Designing a nanobody against a Rieske domain-containing protein from Hymenobacteraceae

Target sequence: MLTGFVACDETTDNPIIPNVLVNEQINLTNIQYNALRRDNGYVYLKSGVKGIILLHKTGDTYAAFERNCPYRPFDDCAQVSMDPSGFFMSDSCCQSVFDLNGFVTGGPSPYPLKQYSTSLTGNLLYINN

Starting nanobody (VHH), numbered sequentially along the chain like the target: QVQLQESGGGLVQAGGSLRLSCAASGSIISRNIPGWYRQAPGKQRELVAAINYDGLTNYANSVKGRFTISRDNAANTVYLQMNSLKPEDTAVYYCNVVKLRPGQRIKEYWGQGTQVTVSS

In silico complex, binder last:
């Protein structure tokens, strides 16, 4: 047992994105969500801490990323957006870069983007903590 | 230091074709994210096409099926083949390369732009 050494698990000591209630129901037939009809299409939602990037992966798979950047998450400017190319998300304030699975690919962020659960039933997409 | 230069723009009739080229003065096309953007008068610059590290492409809906982005890493050049051109494709077209590396700031390279004009 390496209890003394493992007591310094860095993943539990890192900054935490505030935990707020997310409980969204998205009707995919609504015209405001037309961007989600294509693979890698996305929309911004006002839910979460600083918003959510809702991304259509492939088929019936969606991802919902918290826009609050894990690098200095309490800075007002710590907000992630989709790059115009559609291939990555970034926080222009700190220059952190995340791939479309939310993993860090550039810049100083110590953690991937916080991700909310998604489930699809018919045309209704549910997004939850 | 590294510069991008677009060429191949011009005046073309609707239904016609043009091929844009973007030559880099250094080796920045490989392992990076080149793309084409356009700006029509009075409008914001918008994505036309981009190509990722692994060759995946992304196109604006308005150009899908008509435009094709490609690259030649050995020539340090990225291309945009534009077919079935429409008057609404009229814009200045800009080449862009995005360089991403772990632990480093985003680096963007932009060309000066080339005019494409599609007459009806």
């Amino acid at each position: 047992m390496l209890t003394g050494f493992v007591a310094c698990d860095e993943t539990t000591d890192n900054p935490i994105i505030p935990n707020v209630l997310v409980n969204e129901q998205i009707n995919l037939t609504n015209i405001q969500y037309n961007a989600l009809r294509r693979d890698n299409g996305y929309v911004y939602l006002k839910s979460g801490v600083k918003g959510i990037i809702l991304l259509h992966k492939t088929g019936d798979t969606y991802a919902a990323f918290e826009r609050n950047c894990p690098y200095r998450p309490f800075d007002d400017c710590a907000q992630v957006s989709m790059d115009p190319s559609g291939f990555f998300m970034s926080d222009s304030c700190c220059q952190s870069v995340f791939d479309l699975n939310g993993f860090v690919t550039g810049g100083p962020s110590p953690y991937p983007l916080k991700q909310y659960s998604t489930s699809l039933t018919g045309n209704l997409l549910y997004i939850n903590n | 230091q590294v510069q991008l230069q677009e060429s191949g723009g011009g005046l073309v009739q609707a239904g016609g074709s043009l091929r844009l080229s973007c030559a880099a003065s250094g080796s920045i096309i490989s392992r990076n994210i080149p793309g084409w953007y356009r700006q029509a008068p009075g409008k914001q610059r918008e994505l036309v096409a981009a190509i990722n590290y692994d060759g995946l492409t992304n196109y604006a809906n308005s150009v899908k099926g008509r435009f094709t982005i490609s690259r030649d890493n050995a020539a340090n050049t990225v291309y945009l083949q534009m077919n079935s051109l429409k008057p609404e494709d009229t814009a200045v077209y800009y080449c862009n390369v995005v360089k991403l590396r772990p632990g480093q700031r985003i680096k963007e390279y932009w060309g000066q732009g080339t005019q494409v004009t599609v007459s009806s």

All structures and binding effects described here are computed predictions, and none has been measured.

1. The first variant changes the binder's L to I at position 100, in CDR3, and is predicted to bind more tightly than the starting design. Leucine packs against target F88 and V97, while isoleucine keeps those contacts and adds target T105. Branching nearer the backbone probably suits this largely nonpolar patch. This variant becomes the reference, the best design so far and the basis for further mutations.

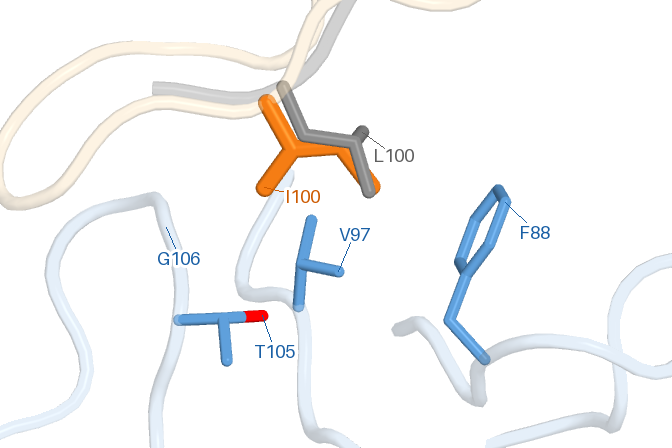
L to I at position 100 beside target F88, V97, T105 and G106, with the old side chain gray, the new one orange and target residues blue. The close-ups each come from a single predicted structure, whose polar contacts are dashed; only those that persist from model to model count as bonds in the text.

2. Mutating P to L at position 102, in CDR3, is predicted to weaken binding greatly. The proline only grazes target T105 and G106, yet with leucine the nanobody has no reliable placement on the target. Such light contact does not explain the loss, but proline restricts the backbone and may hold the loop in shape. The reference stands.

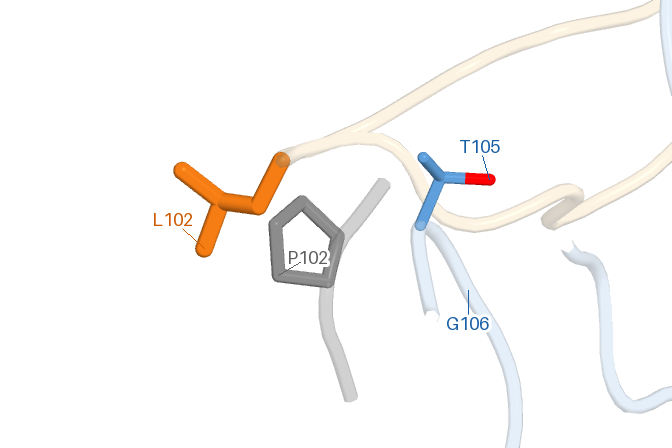
P to L at position 102, overlaid on the reference pose near target T105 and G106.

3. This variant combines L to D at position 56, in CDR2, with P to L at position 102. It is predicted to bind much worse and is set aside. L56 packs on target F87, whereas the small, charged aspartate hardly reaches that ring, and L102 makes no consistent contact. The nanobody shifts: its Y37 and N61 gain contacts around target P84, S85 and R38, while its V98 leaves target F88 and its I100 leaves V97 and T105. Since the proline mutation is damaging alone, the aspartate's share is unclear.

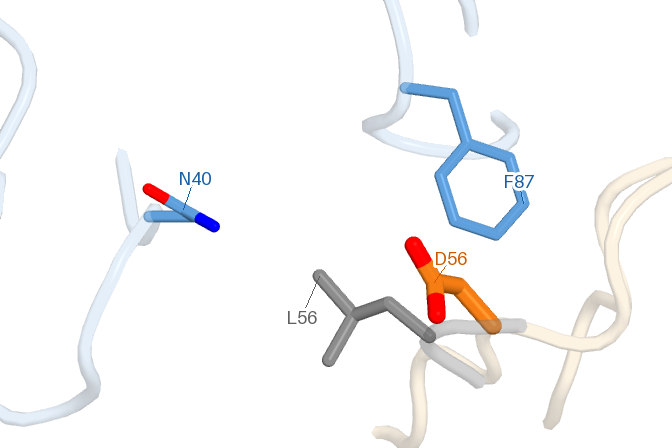
L to D at position 56, with target N40 and F87.

4. Two CDR3 mutations, R to I at position 105 and I to T at position 106, give a variant predicted to bind more weakly. Position 105 rests on target Q95 either way. I106 packs on target F88, Q95 and V97, but the smaller, more polar threonine loses F88 and only brushes the others. That lost packing is the likelier cause, though neither mutation is tested alone. Neither is kept.

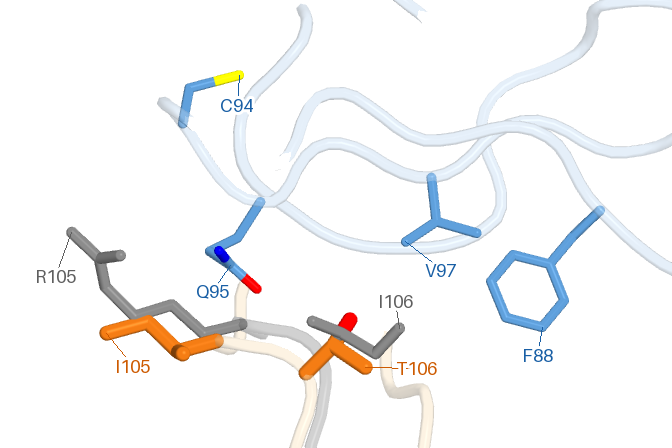
R to I at position 105 and I to T at position 106, with target F88, C94, Q95 and V97.

5. With Q to S at position 104 and R to K at position 105, both in CDR3, predicted binding is about the same. Position 104 hydrogen bonds to target G107 backbone to backbone, which serine does as readily as glutamine. Lysine lies against target Q95 as arginine does. The reference is unchanged.

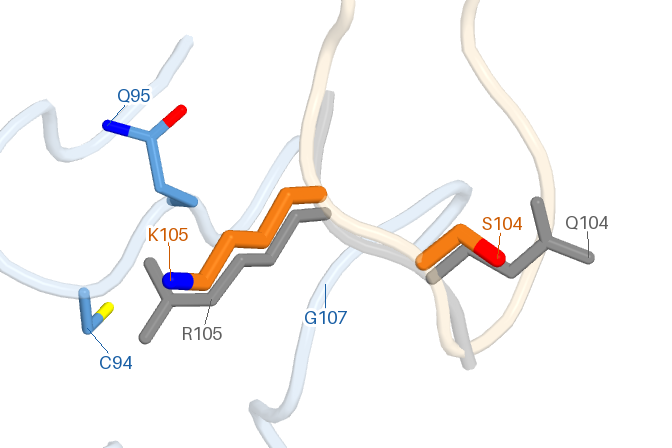
Q to S at position 104 and R to K at position 105, with target C94, Q95 and G107.

6. Changing T to Y at position 57, in CDR2, and R to L at position 105 makes little difference to predicted binding. Tyrosine, like threonine, only skims target F87, and leucine keeps the packing on target Q95. Binder A50 loses contact with target S85 at no evident net cost. Neither mutation is carried forward.

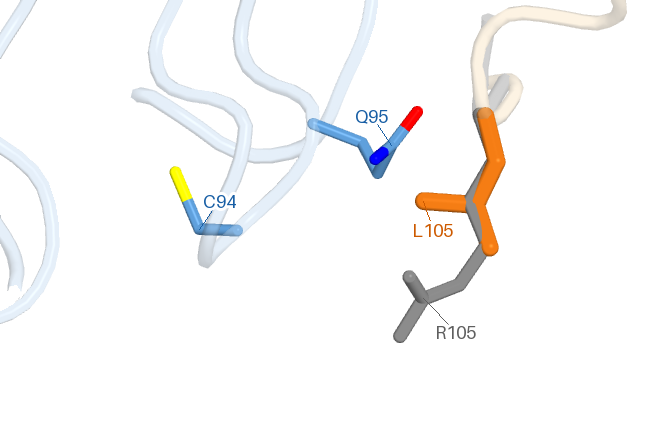
R to L at position 105, with target C94 and Q95.

7. The variant with A to T at position 50, in CDR2, and R to G at position 101, in CDR3, is predicted to bind far more weakly. In the reference, A50 sits against target S85 and F87, and R101 lightly touches target T105, G106 and G107. The variant yields no trustworthy binding arrangement. Threonine may crowd a tight spot, or glycine may loosen the loop, but the two effects cannot be separated. The reference stays.

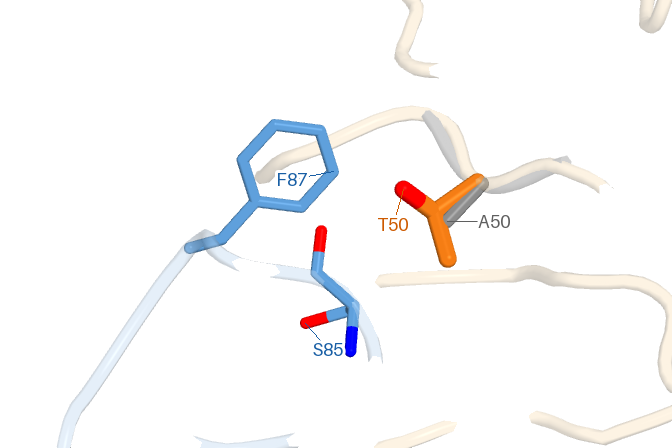
A to T at position 50, overlaid on the reference pose beside target S85 and F87.

8. Alone, R to Q at position 105 leaves predicted binding essentially unchanged, and it is not adopted. Glutamine packs on target Q95 just as arginine does, so a positive charge appears unnecessary here.

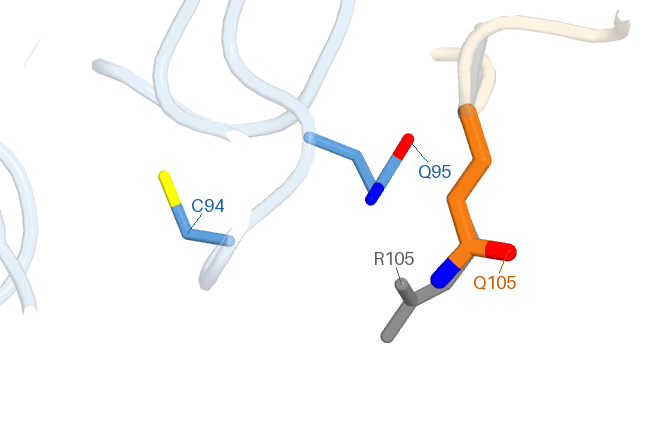
R to Q at position 105, with target C94 and Q95.

9. Pairing I to Q at position 100 with R to Y at position 105 is predicted to weaken binding sharply. Glutamine still packs on target V97, but it loses F88 and trades packing on T105 for a hydrogen bond. Tyrosine keeps the contact with target Q95. Given the tolerance of position 105 so far, the polar amide at 100 is the likelier culprit: a hydrogen bond may not repay lost hydrophobic contact. Both mutations are dropped.

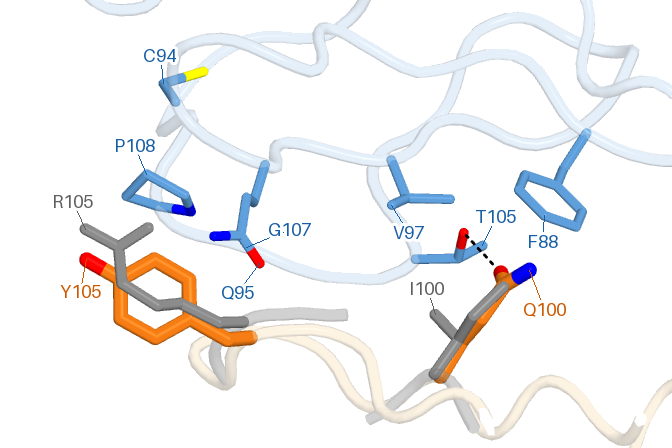
I to Q at position 100 and R to Y at position 105, with target residues including F88, Q95, V97 and T105.

10. Mutating E to Y at position 108, in CDR3, is predicted to strengthen binding. The glutamate lies close to target D83, putting two negative charges together. Tyrosine is neutral and hydrogen bonds to D83, so the gain plausibly combines relief of repulsion with a new bond. This variant, carrying I100 and Y108, is the new reference.

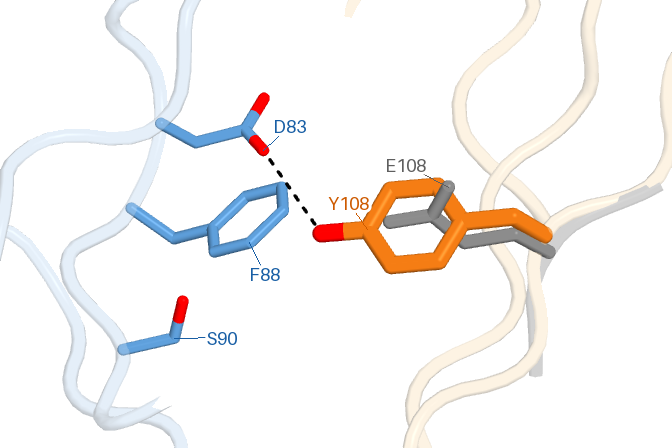
E to Y at position 108, with target D83, F88 and S90.

11. The mutation I to R at position 106 is predicted to bind about as well as the reference. Arginine preserves the packing on target F88, Q95 and V97, reaches S90, and hydrogen bonds to S90 and Q95, including a backbone-to-backbone bond with Q95. Elsewhere, binder Y37 meets target P84, and binder R105 bonds to the backbone of target C94. The cost of stripping water from a charged group may cancel these additions. Isoleucine stays.

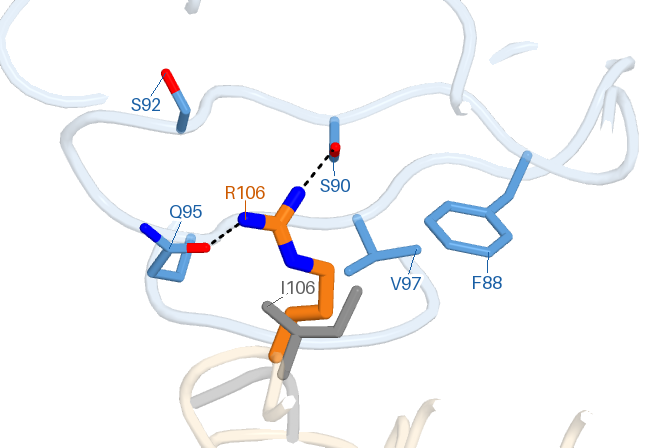
I to R at position 106, with target F88, S90, S92, Q95 and V97.

12. A variant with A to K at position 50 and G to Q at position 103, in CDR3, is predicted to bind much worse. A50 fits against target S85 and F87, and G103 just brushes target G106 and G107. After mutation, no dependable complex emerges. Lysine may be too large, as suspected for threonine in variant 7, or the loop may need glycine's flexibility. Neither mutation is isolated, and neither is kept.

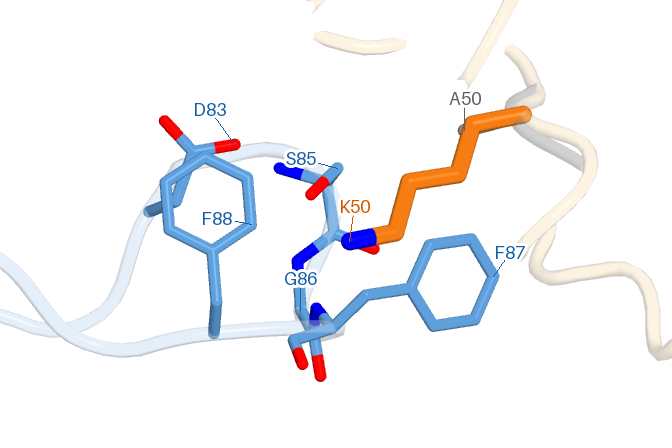
A to K at position 50, overlaid on the reference pose near target D83 and S85 to F88.

13. Together, N to Y at position 52, in CDR2, and Y to H at position 108 are predicted to weaken binding severely. In the reference, N52 packs on target F87 and Y108 bonds to target D83, but the variant cannot be placed with confidence. Tyrosine might crowd F87, and the shorter histidine might miss D83, though both explanations are conjecture. The reference holds.

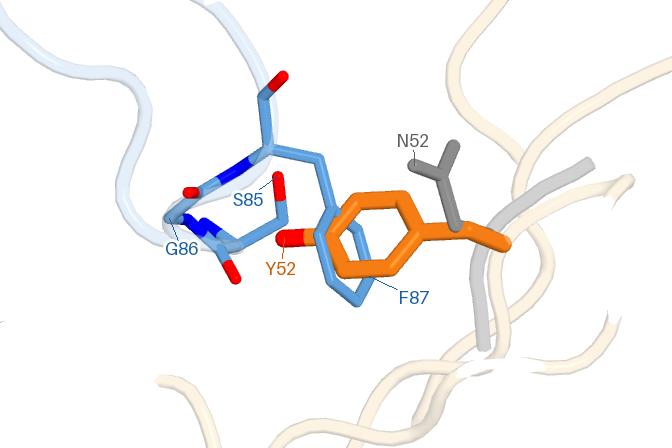
N to Y at position 52, overlaid on the reference pose beside target S85, G86 and F87.

14. With V to I at position 98 and I to L at position 106, both in CDR3, the nanobody is predicted to bind more tightly. The slightly larger I98 packs on target F88, as valine does. L106 keeps target F88 and V97 but gives up Q95, and binder A50 loses target S85. The contacts alone do not explain the gain, which may reflect a closer hydrophobic fit around F88 from either mutation or both. The pair is carried into the new reference.

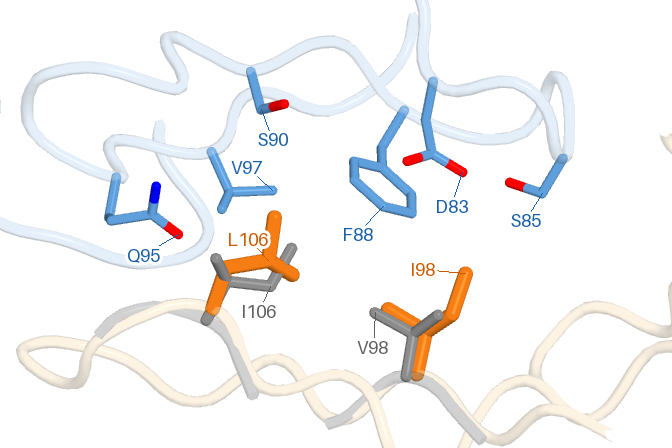
V to I at position 98 and I to L at position 106, with target residues including F88, Q95 and V97.

15. Shortening R to A at position 105 has no appreciable effect on predicted binding. Even alanine packs on target Q95, suggesting that this contact needs only atoms near the backbone. The reference keeps arginine.

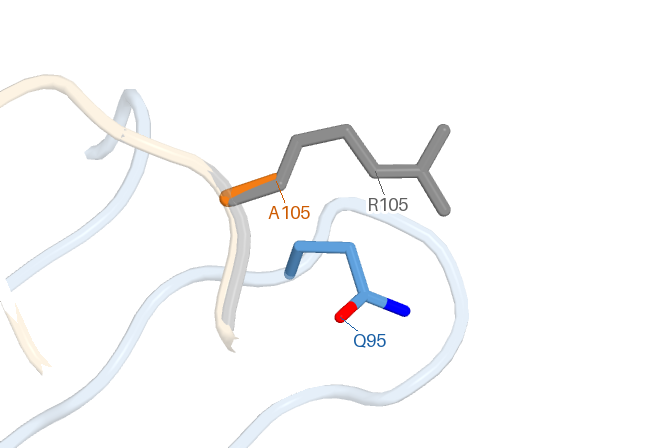
R to A at position 105, beside target Q95.

16. Changing I to M at position 98 and L to F at position 106 gives a variant predicted to bind far worse. Methionine still packs on target F88. Phenylalanine keeps target V97 but leaves F88 for S90, S92 and Q95. Binder I100 loses target T105, while binder G103 gains a backbone bond to target G107. The ring may be too bulky to fit beside F88, although methionine could share the blame. Neither is retained.

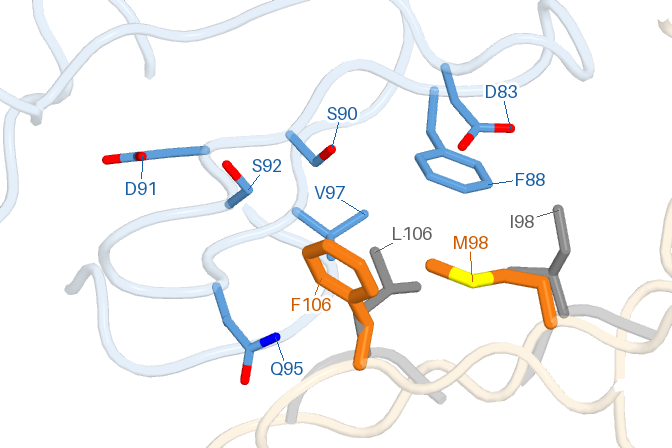
I to M at position 98 and L to F at position 106, with target residues including F88, S90, S92, Q95 and V97.

The best design overall is variant 14, with V to I at position 98, L to I at position 100, I to L at position 106 and E to Y at position 108. Its interface is modelled with confidence, and it is predicted to bind much more tightly than the starting nanobody.

Final sequence: QVQLQESGGGLVQAGGSLRLSCAASGSIISRNIPGWYRQAPGKQRELVAAINYDGLTNYANSVKGRFTISRDNAANTVYLQMNSLKPEDTAVYYCNVIKIRPGQRLKYYWGQGTQVTVSS

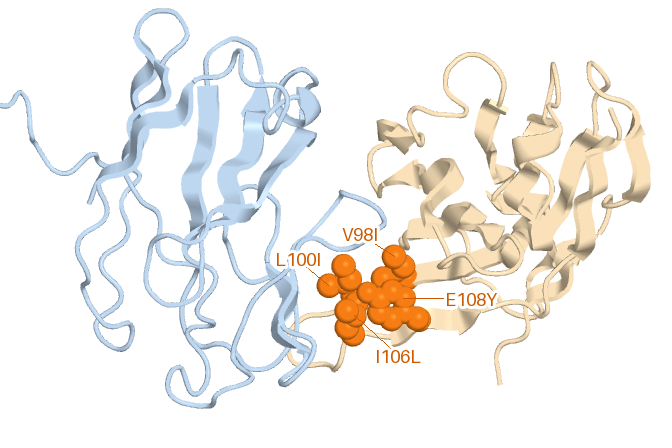
The final complex, with the target pale blue, the binder pale orange and side chains that differ from the start as orange spheres.

For this target, the predictions favor aliphatic side chains around its F88 and V97: isoleucine at binder positions 98 and 100, and leucine at 106. Every variant in which position 100 or 106 loses F88 is predicted to bind worse. Near target D83, they favor a neutral hydrogen-bonding tyrosine at binder position 108 over a negative charge.

Target F87 is covered by binder I33 in CDR1 and A50, N52, L56 and N58 in CDR2, with N58 also bonding to the backbone of target S85. The predictions favor leaving this group intact and avoiding larger residues at 50 and 52, although that evidence comes from paired mutations. In CDR3, they favor keeping P102 and, less certainly, R101 and G103. Binder position 104 bonds through its backbone, and position 105 accepts varied side chains, so neither looks a promising source of gains. Extra hydrogen bonds are not enough in themselves, and the predictions argue against buying them at the expense of packing on F88.